The surface we are looking at belongs to a NUDIX hydrolase from Eubacteriales, or possibly to one domain of it. It is a patch of strands, a short helix and nearby loops, where hydrophobic side chains lie among glutamines and acidic residues. A 78-residue minibinder covers it with its first two helices.

The target's sequence is: MVHVWIRNSKGEYLISQRSANRPTYPLMWECVGGSVVKGEDSLLGAIREAKEEVGVDLMPENGQVLFTKTRKIIEGKIFNDIMDVWLFEYDGEVDLGNATTDEVAQVAWMDRKQIKELFDADMFVDTLEYFFTEVDKKC

The starting binder's sequence is: QSLREYLVELTRALRRARRRGPPEEALDALIFALKLVRRVRRGEISRREARRELRRRYGRARQYRELYEAARRFIAAQ

All the structures and outcomes here are model predictions, and experiments might tell a different story. Each step edits the best design so far, which I call the incumbent, and is judged against it.

We begin on the binder's second helix. Following L30Y, this binder is predicted to bind the target much more tightly. Leu30 has no steady contact with the target, whereas tyrosine packs against the target's Trp29 and hydrogen bonds to it. A longer, aromatic side chain with a hydroxyl at its tip seems well suited to reaching that tryptophan. The binder's Arg38 also gains a salt bridge to the target's Asp122. This design becomes the incumbent.

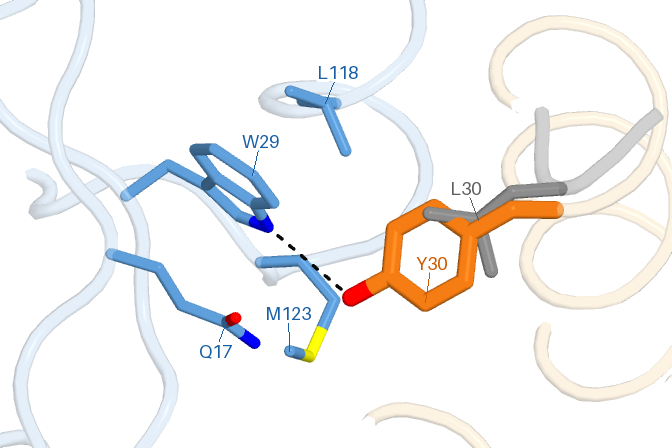
The L30Y edit beside the target's Gln17, Trp29, Leu118 and Met123, with the old side chain in gray, the new one in orange and target residues in blue. Dashes in these pictures mark polar contacts in a single prediction; the text follows the consensus of the predictions, so the two can differ.

Now to the first helix. Following R15Q, predicted binding to the target is enhanced. Arg15 only grazes the target's Ala105 and Gln106. Glutamine hydrogen bonds to the Ala105 backbone and packs against Gln106, so the shorter, neutral amide appears to fit this strand better. Nearby, the binder's Arg18 picks up packing against the target's Ala108. We carry Gln15 forward.

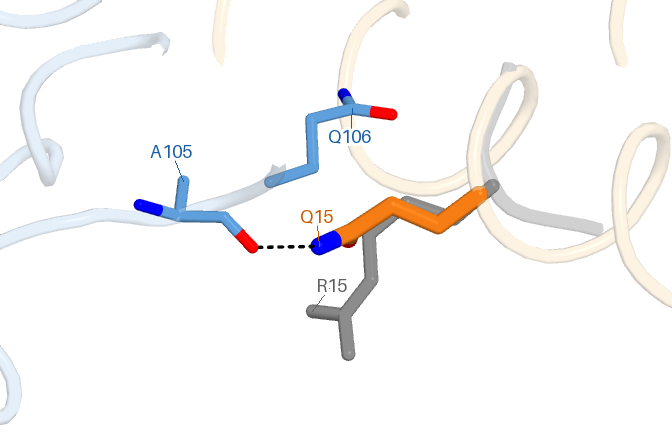
The R15Q edit beside the target's Ala105 and Gln106.

Carrying Q15G, R18L and L34I, the binder is expected to bind far worse than the incumbent. Gly15 makes a backbone hydrogen bond to the target's Gln106 but gives up glutamine's contacts. Arg18 hydrogen bonds to Gln106 and to the backbone of the target's Val107, which a leucine side chain cannot do. On the second helix, Leu34 packs against the target's Met123, and isoleucine hardly reaches it. This step cannot divide the blame among the edits, and none is kept.

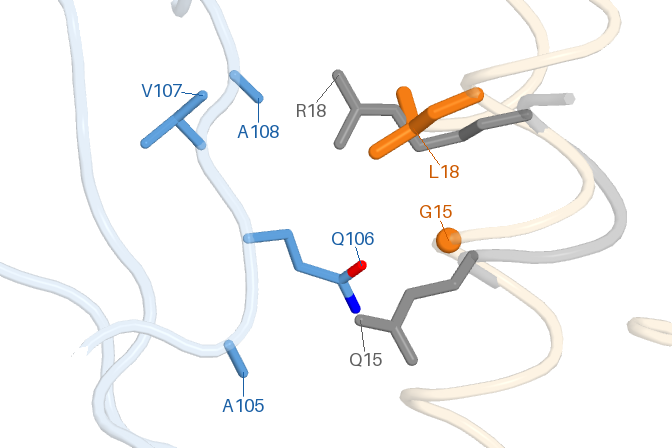
The R18L and Q15G edits beside the target's Ala105, Gln106, Val107 and Ala108.

Following R12E, on the first helix, this binder should bind about as tightly as the incumbent, according to the prediction. Neither arginine nor glutamate makes steady contact with the target from here, which probably explains why reversing the charge matters so little. Arg12 stays.

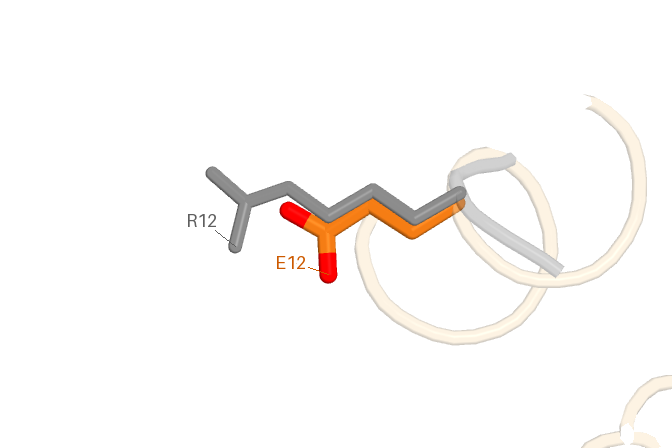
The R12E edit, with no target residue close enough to be drawn.

Following Q15T, R18L and D28N, computed binding is sharply reduced. Threonine hydrogen bonds to the target's Gln106 but lacks glutamine's bond to the Ala105 backbone, and Leu18 again forfeits arginine's hydrogen bonds. On the second helix, Asn28 keeps the bond that aspartate makes to the target's Gln114. Suspicion therefore falls on the first helix, though the edits are not separated. The incumbent stands.

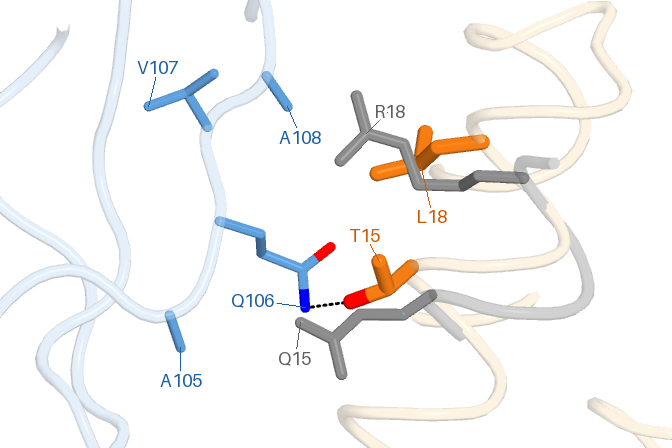
The R18L and Q15T edits beside the target's Ala105, Gln106, Val107 and Ala108.

Carrying L34R, the binder is predicted to bind far worse than the incumbent. Leucine rests on the target's Met123, while with arginine the complex cannot be placed reliably, so there are no new contacts to read. A plausible inference is that a long, charged side chain fits badly against this hydrophobic spot. We keep Leu34.

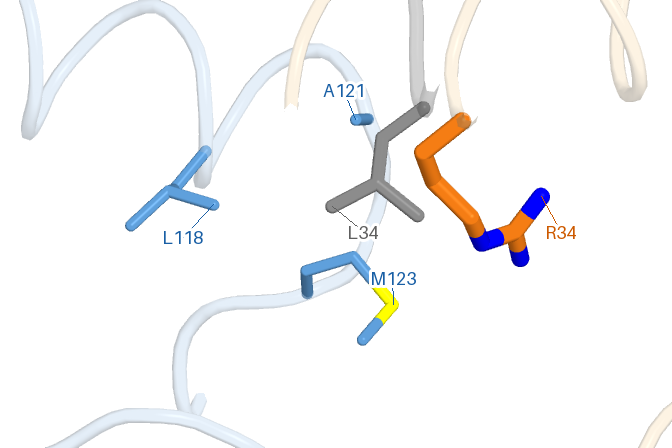
The L34R edit beside the target's Leu118, Ala121 and Met123.

Following L27A, this binder is expected to bind much less tightly. The binder's Leu27, on the second helix, packs against the target's Met110, and the alanine version has no trustworthy binding arrangement. A methyl group is presumably too small to fill the leucine's place. The edit is dropped.

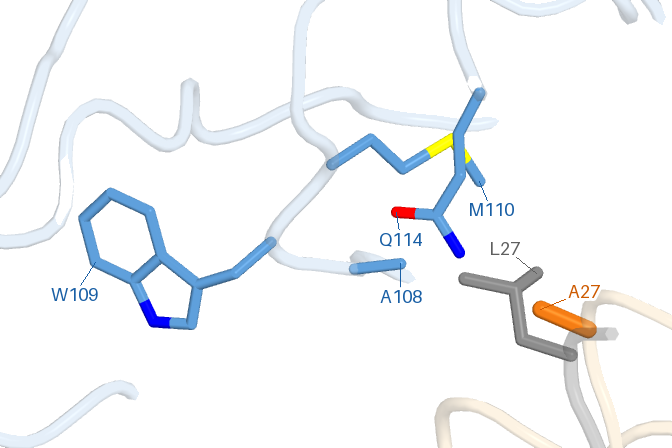
The L27A edit beside the target's Ala108, Trp109, Met110 and Gln114.

Following I31F, predicted binding is essentially unaltered. The binder's Ile31 lies against Gln114, Glu117 and Leu118 on the target's helix. Phenylalanine keeps these contacts and reaches Met110 as well, but the binder's Leu27 loses its own packing on that methionine. The ring seems to redistribute contact with little net benefit, and Ile31 remains.

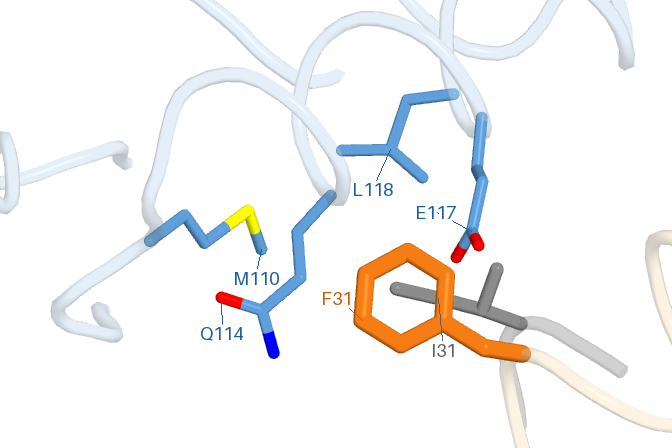
The I31F edit beside the target's Met110, Gln114, Glu117 and Leu118.

Carrying R4G, the binder is modelled as binding far worse than the incumbent. Arg4, near the start of the first helix, packs against Pro26 in a target loop, and glycine has no steady contact there. Glycine also tends to destabilize helices, so both lost packing and a looser helix may contribute. We keep the arginine.

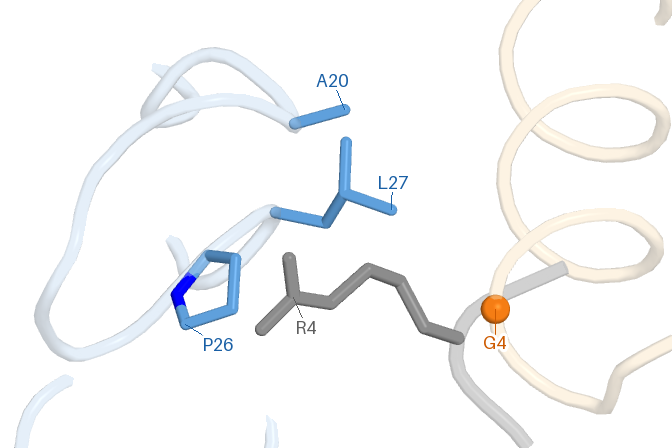
The R4G edit beside the target's Ala20, Pro26 and Leu27.

Following L7F, Q15H and R38G, this binder is predicted to bind much less tightly. On the first helix, Phe7 packs against the target's Leu27 and Met123, just as leucine does. His15 only brushes the target's Gln106 and loses the bond to Ala105. On the second helix, Gly38 gives up arginine's packing on the target's Ala121 and Asp122, along with the salt bridge to that aspartate. Those losses look the likelier causes, but a poor fit for phenylalanine is not excluded. All three edits are discarded.

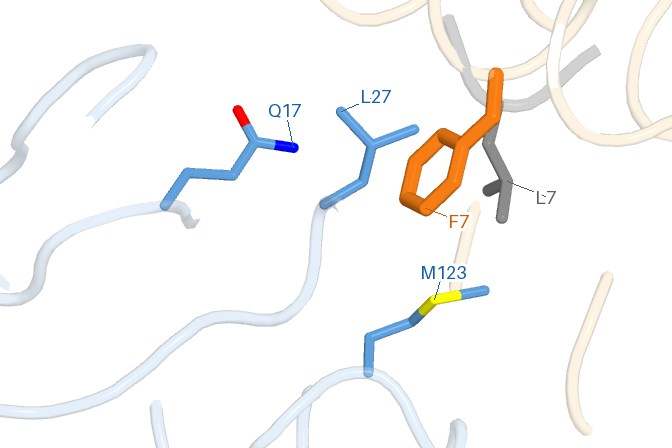
The L7F edit beside the target's Gln17, Leu27 and Met123.

Following R18D, computed binding is reduced. Arginine's hydrogen bonds to the target's Gln106 and Val107 disappear, as does its packing on Ala108, and aspartate makes no steady contact in return. This position appears to need a long hydrogen bond donor, which would also fit the leucine variants we have seen. Arg18 stays.

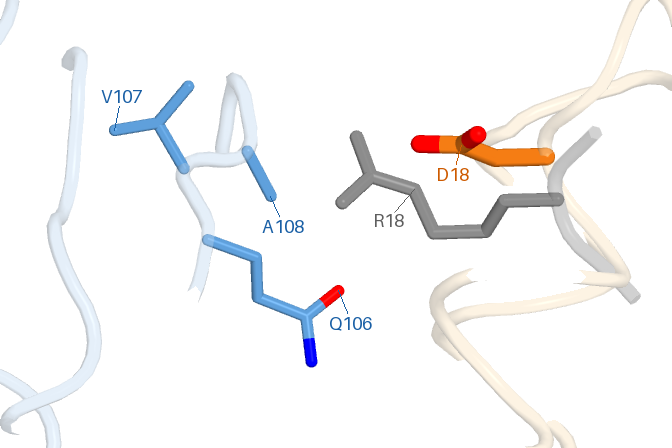
The R18D edit beside the target's Gln106, Val107 and Ala108.

Carrying E24S, V37A and R38K, all on the second helix, the binder is predicted to bind better than the incumbent. The binder's Glu24 sits near a like charge, the target's Glu12. Serine removes that pairing and hydrogen bonds to the target's Gln114 through both backbone and side chain. Position 37 has no steady contact before or after. Lys38 preserves arginine's packing and its salt bridge to the target's Asp122, and adds a hydrogen bond to the Asp120 backbone. No single edit can claim the gain, and all three pass into the new incumbent.

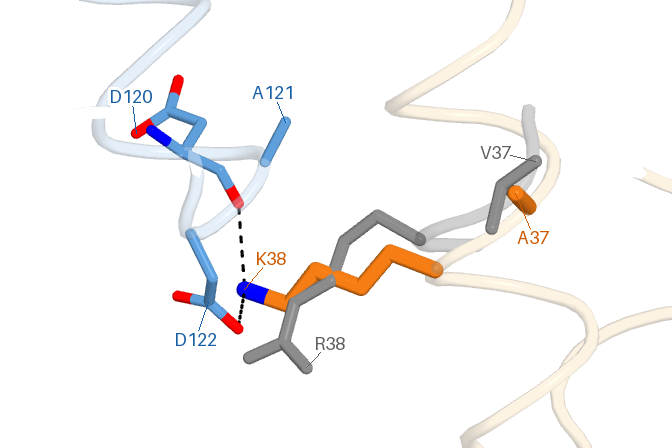
The R38K and V37A edits beside the target's Asp120, Ala121 and Asp122.

Following L34I, now on its own, this binder is expected to bind less tightly. Isoleucine packs against the target's Ala121, where leucine packs against Met123. The two side chains are equal in size and both hydrophobic, so shape seems to matter: branching closer to the backbone may keep isoleucine away from the methionine. Leu34 is retained.

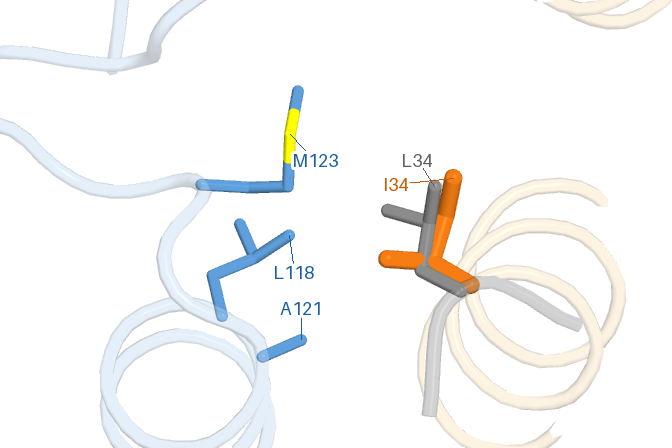
The L34I edit beside the target's Leu118, Ala121 and Met123.

Following K35I, on the second helix, predicted binding is about the same. Lysine forms a salt bridge with the target's Glu117, and isoleucine packs against that same residue. Salt bridges near solvent often contribute little, so packing may be a fair exchange. The incumbent keeps Lys35.

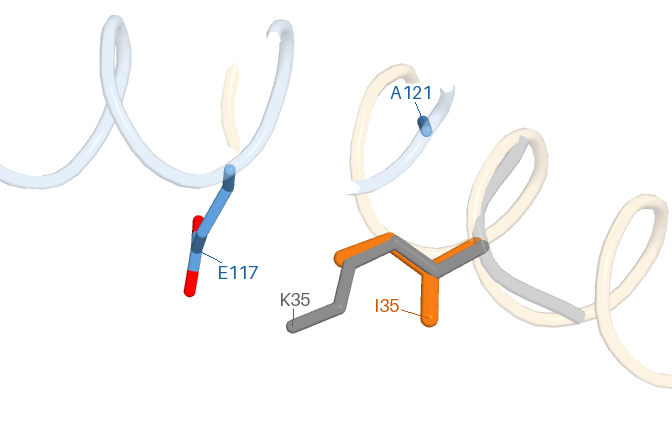
The K35I edit beside the target's Glu117 and Ala121.

Carrying Q15R, D28H and K35F, the binder is computed to bind far worse than the incumbent. Arg15 loses the bond to the target's Ala105, as we might expect from the earlier, opposite edit. His28 keeps a hydrogen bond to the target's Gln114, packs against it and removes a like charge near Glu117, yet the binder's Ser24 loses its backbone bond to Gln114. Phe35 gives up the salt bridge and scarcely meets the target's Ala121. Several losses could contribute, and nothing is carried forward.

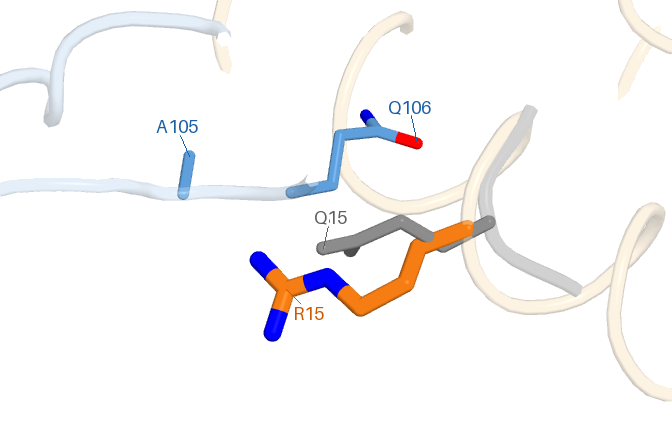
The Q15R edit beside the target's Ala105 and Gln106.

Following R18L, L34W and R41N, this binder is predicted to bind much less tightly. Leu18 once more lacks arginine's hydrogen bonds. Trp34 still packs against the target's Met123 and bonds to the Ala121 backbone, but the binder's Lys38 shifts, losing its packing and trading its bond to Asp120 for one to Ala121. Further along the second helix, Asn41 loses arginine's faint contact with the target's Asp122. Each edit's share is unresolved, and the incumbent stands.

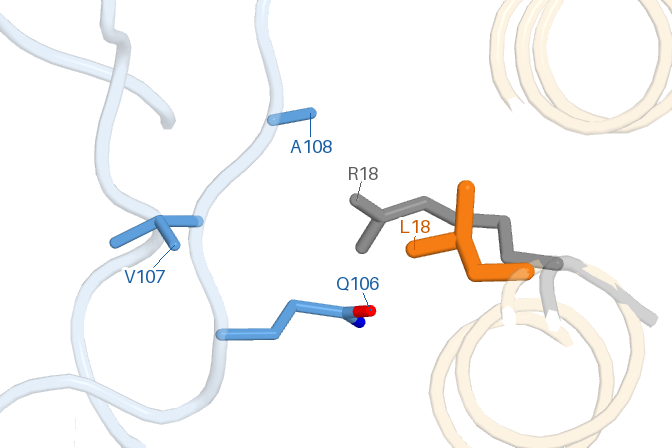
The R18L edit beside the target's Gln106, Val107 and Ala108.

That leaves the design carrying L30Y, R15Q, E24S, V37A and R38K as the overall best. It has a confidently modelled interface and is predicted to bind far better than the starting binder.

Its sequence is: QSLREYLVELTRALQRARRRGPPSEALDAYIFALKLAKRVRRGEISRREARRELRRRYGRARQYRELYEAARRFIAAQ

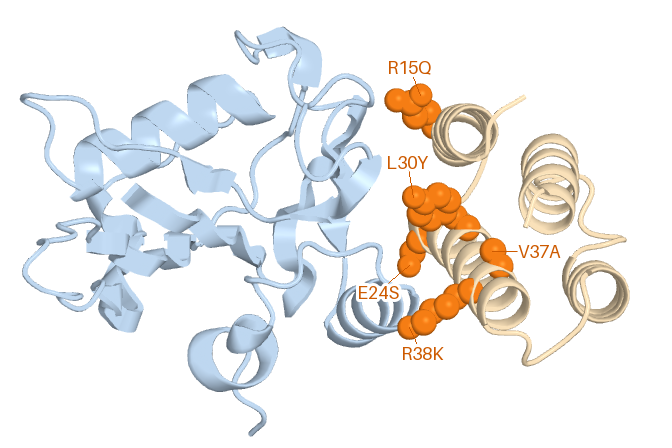
The whole final complex, with the target in pale blue, the binder in pale orange and the side chains that differ from the start as orange spheres.

So what does this target want? On the binder's second helix, the predictions favor a tyrosine at 30 to meet the target's Trp29, and leucines at 27 and 34 to meet its Met110 and Met123. Position 31 accepts isoleucine or phenylalanine, and 35 accepts lysine or isoleucine. Serine at 24 beside the target's Gln114 and a positive side chain at 38 beside its Asp122 also look favorable, although the evidence for those comes from combined edits.

On the first helix, the predictions favor Gln15 and Arg18, polar side chains that reach the backbone of the target's strand at Ala105 and Val107, and Arg4 against the target's Pro26. The charge at binder position 12 seems to matter little. What they advise against is glycine at 4, a return to arginine at 15, aspartate and probably leucine at 18, shrinking 27 to alanine, and arginine or even the closely related isoleucine at 34.